# Edits to a minibinder against antibiotic biosynthesis monooxygenase

The target is antibiotic biosynthesis monooxygenase.

Target sequence: MIMRTWRGWTRREDADAYADYLMETGHPGYVSTPGNQGVTFTRRDDGDRTEFFLVTLWESWEAVRAFAGDEPGTAVFYPQDDRYLVDRETTVDHFEVFAH

Starting binder sequence: QRFPPDASPEERRVLEPIIAESEELLRLIAPVDTEEARAAIREARELIAAVRRGENPGIGRLWGALYWLRRVYPDYLAQ

All structures and binding outcomes here are predictions, and none has been tested by experiment.

## 1. N56D+P57F

The predicted outcome of N56D+P57F is a loss of binding relative to the starting design, which serves as the reference. In a binder loop, N56 hydrogen-bonds to the backbone of target R65 and D70, while P57 grazes target A68 and G69. The variant cannot be placed reliably, so its contacts are unknown, although repulsion between the new aspartate and target D70 is plausible. Neither edit is kept.

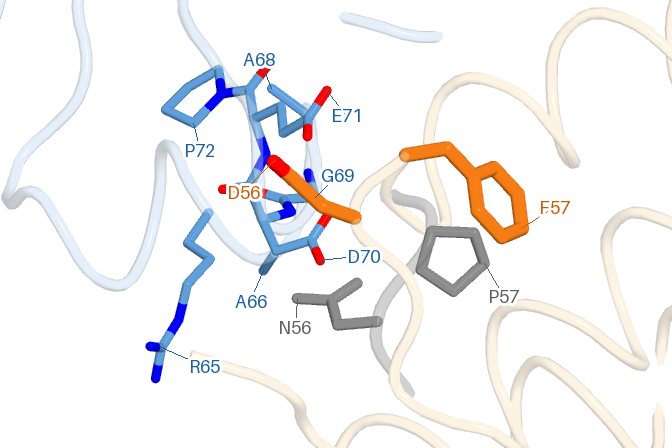
N56D+P57F laid onto the starting pose near target R65, G69 and D70, with old side chains gray, new ones orange and target residues blue. The close-ups each come from a single predicted structure, whose polar contacts are dashed; a bond that most other predictions lack is treated as absent in the text.

## 2. N56S+G64H

N56S+G64H seems to enhance predicted affinity greatly. Binder S56 gives up the bond to target R65 but holds on to G69 and D70. In binder helix 3, G64 only brushes target Y78, whereas H64 lies against target T25 and Y78 and hydrogen-bonds to Y21. Histidine may fill space that glycine leaves empty, but neither edit is tested alone. The variant becomes the reference.

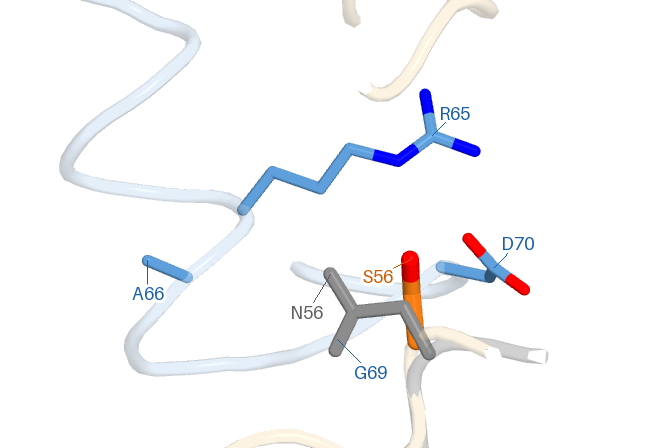
N56S beside target R65, A66, G69 and D70.

## 3. A7W+G60S+H64L

Against the reference, A7W+G60S+H64L is predicted to make a poorer binder. Binder W7 finds no lasting partner, and S60 adds contact with target F67. Binder L64 still meets target T25 and Y78 but cannot hydrogen-bond to Y21. The binder also shifts, parting its W63 from target G29, so several causes are possible. The edits are dropped.

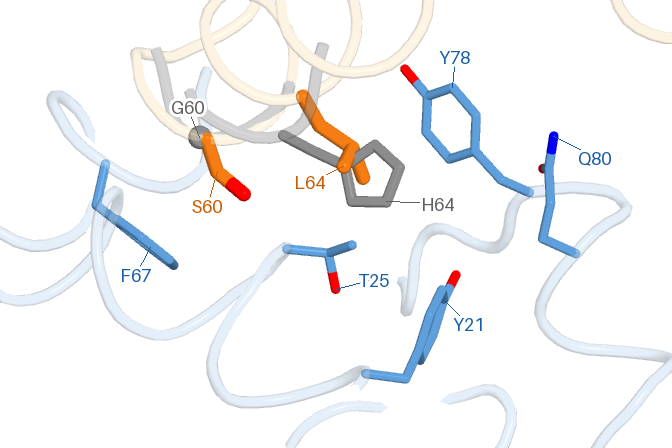
H64L and G60S with target Y21, T25, F67 and Y78.

## 4. D6N+S56N

Computed binding for D6N+S56N is essentially unaltered. Binder loop position 6 loses its backbone hydrogen bond to target R65, while the restored N56 bonds to that residue's backbone. In a shifted pose, binder I59 gains packing against target T33 and A66, and binder W63 loses hydrogen bonds to target G29 and T33. These changes may cancel, and the reference stands.

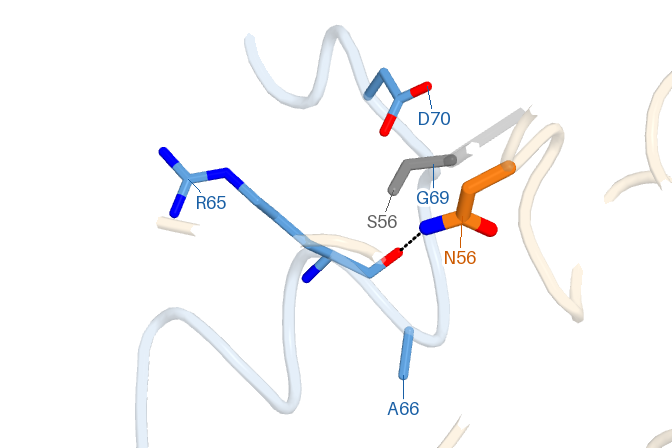
S56N near target R65, G69 and D70.

## 5. E16A+S56N+P74A

Against the target, the E16A+S56N+P74A variant is predicted to perform better than the reference. Binder N56 again reaches the backbone of target R65, and the pose shifts much as in step 4. Binder positions 16, in helix 1, and 74, in helix 3, have no persistent target contact before or after, so the contacts do not clearly explain the different result. All three edits are carried forward.

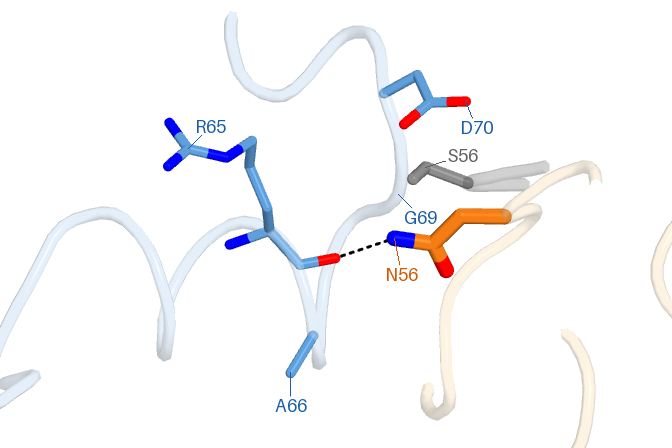
S56N with target R65, A66, G69 and D70.

## 6. E43L+I59Q

The modelled outcome of E43L+I59Q is a loss of binding. In binder helix 2, L43 rests against target Y78, which the glutamate only skims. Binder Q59 keeps its backbone bonds to target A66 and F67 and adds a hydrogen bond to S32, but loses the isoleucine's packing against A66. Binder H64 also loses its bond to target Y21. A nonpolar side chain may suit position 59 better, and the reference stays.

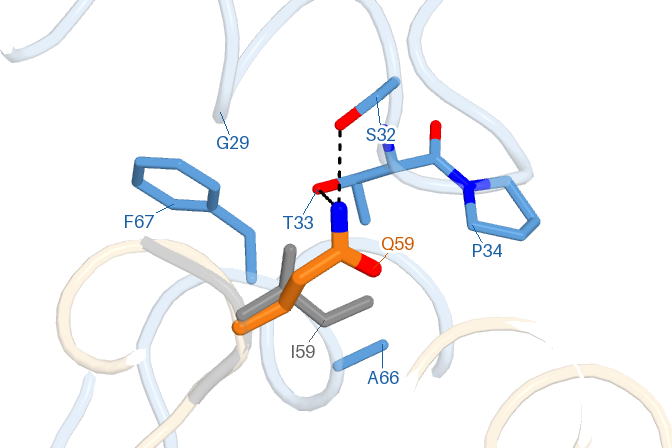
I59Q among target S32, T33, A66 and F67.

## 7. V14L+N56D

V14L+N56D seems to diminish computed affinity sharply. In binder helix 1, L14 touches target P34 as the valine does. Binder D56 stays against target G69 and D70 but loses the bond to the R65 backbone. Serine also lacks that bond and is tolerated, so the likelier problem is a negative charge beside target D70. Both edits are discarded.

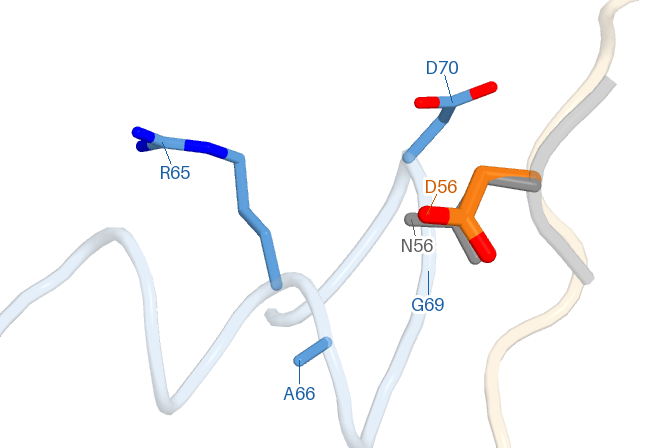
N56D next to target R65, G69 and D70.

## 8. E10I+G58S

E10I+G58S is predicted to leave a much poorer binder than the reference. Binder I10 preserves contact with target P34. Binder G58 sits lightly along target A66 to G69, and serine there adds a hydrogen bond to the target F67 backbone and contact with A68. However, binder N56 loses its hold on target R65 and G69, suggesting that a side chain at 58 displaces the loop. The reference is retained.

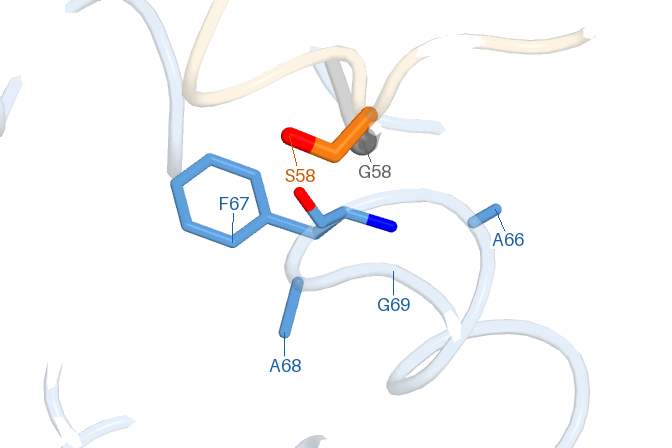
G58S alongside target A66, F67, A68 and G69.

## 9. E10A+I41K

The computation for E10A+I41K gives about the same binding. Binder A10 meets target P34 as the glutamate does, so this contact apparently needs neither length nor charge. Position 41, in binder helix 2, does not engage the target steadily as either residue. The edits are not adopted.

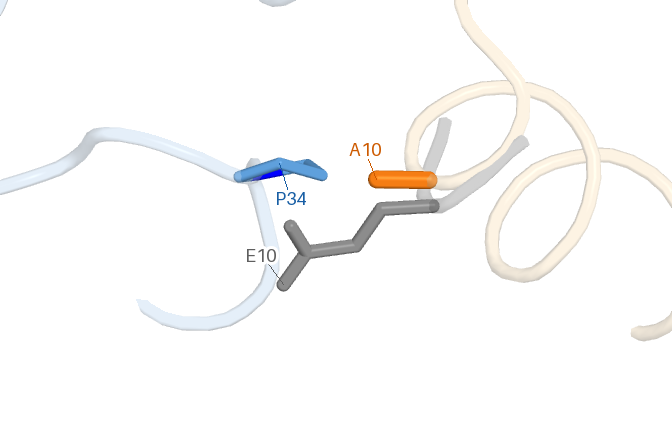
E10A beside target P34.

## 10. P57V+H64G

The P57V+H64G variant is expected to perform on par with the reference. Binder V57, like the proline, only skims target A68 and G69. Binder G64 loses the bond to target Y21 and most contact with T25 and Y78, while binder W68 gains contact with target Y78. That gain may compensate, but the result cautions against crediting histidine alone for step 2. The reference keeps P57 and H64.

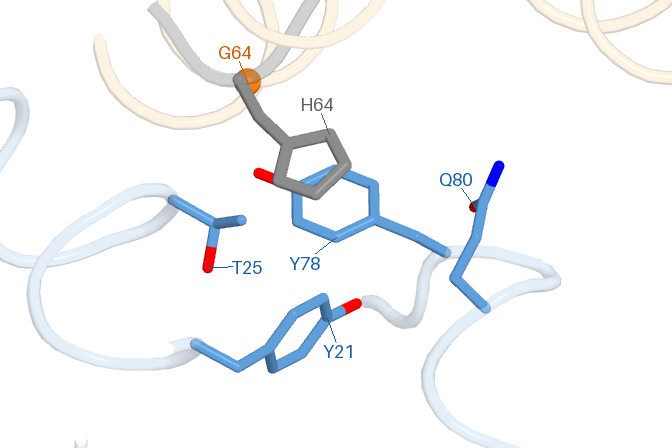
H64G facing target Y21, T25, Y78 and Q80.

## 11. E10A+P17G

The predicted outcome of E10A+P17G is a gain in binding. Binder A10 still touches target P34, and binder position 17 has no stable target contact before or after. Because E10A also appears in the neutral step 9, removing a proline from helix 1 may be what helps, although the contacts offer no explanation. This variant becomes the reference.

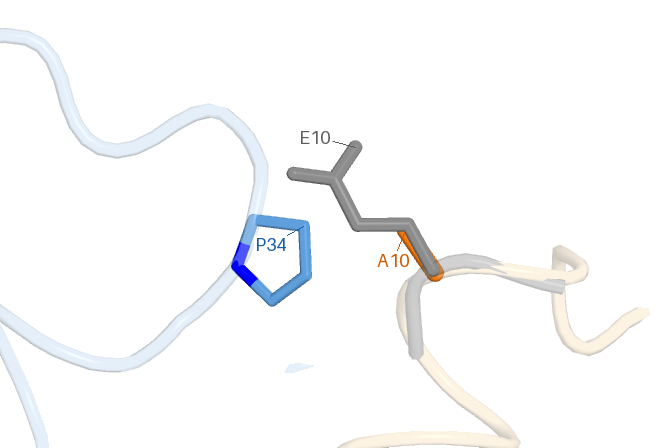
E10A with target P34.

## 12. W63R+H64L

W63R+H64L seems to reduce modelled affinity. Binder W63 lies against target P28 and G29, whereas arginine leaves P28 and hydrogen-bonds to target T33 and the G29 backbone. Binder L64 again forfeits the bond to target Y21. The new polar contacts, including one from binder E43 to target Y78, apparently fail to replace what the rings provide. Neither edit is retained.

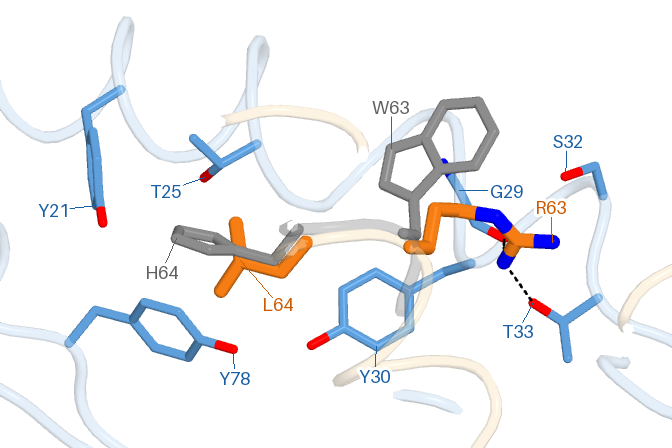
W63R+H64L near target Y21, T25, G29, T33 and Y78.

## 13. W63R+W68M

Relative to the reference, W63R+W68M is predicted to yield a weaker binder. Binder R63 makes the same exchange as in step 12. Binder M68 hardly reaches target Q80, on which the tryptophan rests, and binder H64 loses contact with target T25. The repeated loss with R63 suggests that a broad ring suits this target helix, though the edit is never isolated. The reference is unchanged.

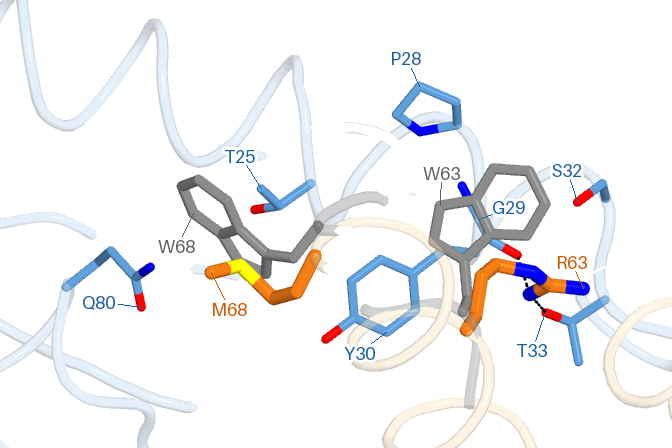
W63R+W68M with target P28, G29, T33 and Q80.

## 14. E24R+H64V+W68V

Computed binding for E24R+H64V+W68V is weaker. Binder position 24, in helix 1, has no lasting target contact in either form. Binder V64 keeps contact with target Y78 but not Y21 or T25, and binder V68 loses target Q80. Valine's short reach and low helix propensity could both contribute. The edits are set aside.

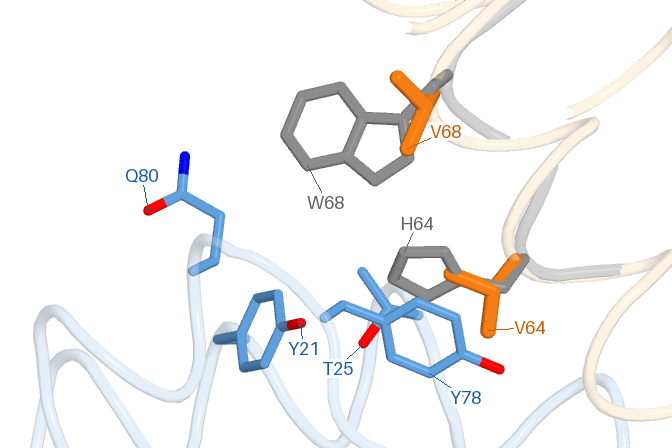
H64V and W68V opposite target Y21, T25, Y78 and Q80.

## 15. V14W+N56T+G58T

Against the target, the V14W+N56T+G58T variant is predicted to perform far worse than the reference. Binder W14 extends beyond target P34 to T33 and the S32 backbone, but the pose is different and neither threonine holds the target. The loop's bonds to target R65 and D70 disappear. Bulk at 14 or branching in the loop could be responsible, and the reference stands.

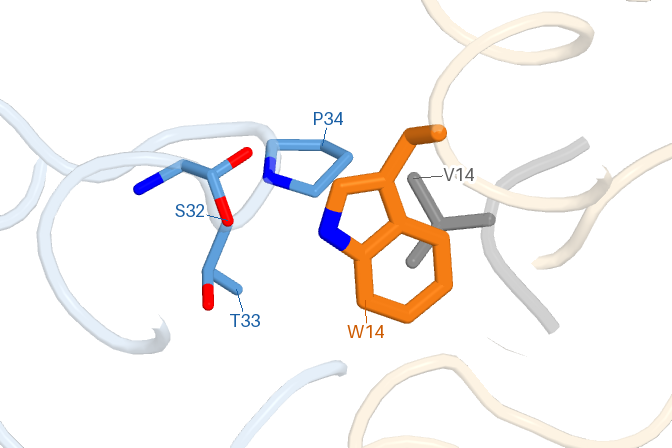
V14W beside target S32, T33 and P34.

## 16. A10V+N56Q+I59T

The expected outcome of A10V+N56Q+I59T is a large loss of binding. Binder V10 maintains contact with target P34. The longer binder Q56 keeps the bonds to target R65 and D70 but leans on D70 instead of G69. Binder T59 retains its backbone bonds yet loses packing against target T33 and A66. Hydrogen bonds appear insufficient without a close side-chain fit. None of the edits is kept.

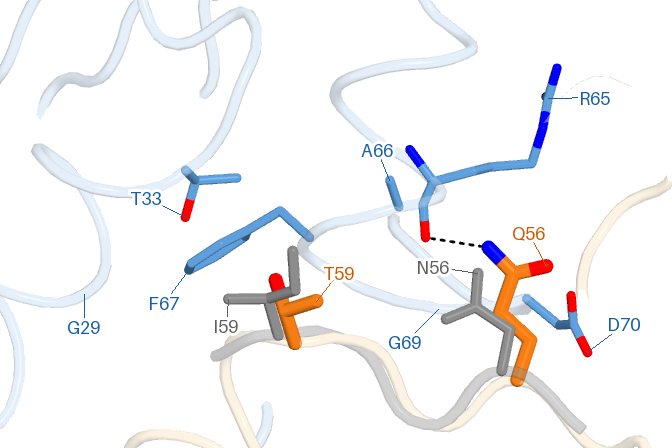
I59T and N56Q among target T33, R65, A66, G69 and D70.

## 17. A10T+N56A

A10T+N56A seems to diminish predicted affinity. Binder T10 still meets target P34. Binder A56 keeps only the backbone bond to target D70, losing R65 and G69, which makes it the likelier cause. The reference remains in place.

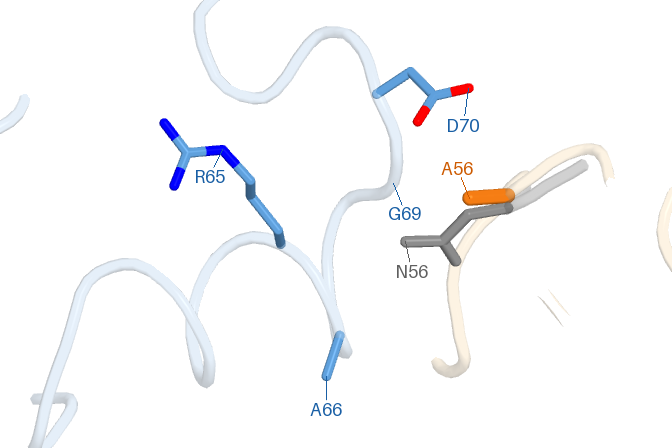
N56A near target R65, A66, G69 and D70.

## The best design and what the target favors

The best design is the step 11 variant, which carries E10A+E16A+P17G+G64H+P74A relative to the start. It has a confidently modelled interface and is predicted to bind far better than the starting design.

Final sequence: QRFPPDASPAERRVLAGIIAESEELLRLIAPVDTEEARAAIREARELIAAVRRGENPGIGRLWHALYWLRRVYADYLAQ

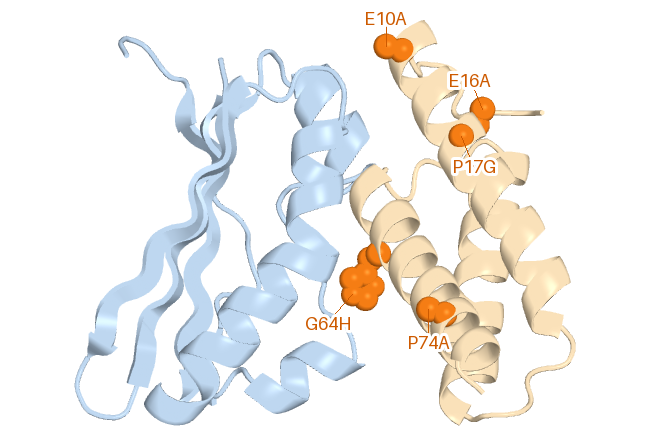
The whole final complex, with the target pale blue, the binder pale orange and side chains that differ from the start shown as orange spheres.

The predictions favor a binder whose positions 56, 59 and 60 form backbone hydrogen bonds with target D70, A66 and F67. At binder position 56 they favor a compact, neutral, polar residue that stays against target G69: asparagine, with serine tolerated. Glycine is preferred at binder position 58, and isoleucine at 59, where it meets target T33 and A66.

Along binder helix 3, the predictions favor rings: W63 against target P28 and G29, H64 against target Y21, T25 and Y78, and W68 against target Q80, although glycine at 64 is tolerated in one combination. Binder R61 contacts target V76, and binder Y67 contacts target E24 and T25, but neither is varied. In binder helix 1, the small A10 and V14 suffice to meet target P34. Both variants that replace a helical proline away from the interface also improve predicted binding.

The predictions disfavor designs with aspartate, alanine, threonine or glutamine at binder position 56, a side chain at 58, a polar residue at 59, arginine at 63, leucine or valine at 64, or a smaller residue at 68. Because every step combines edits, each of these preferences is an inference.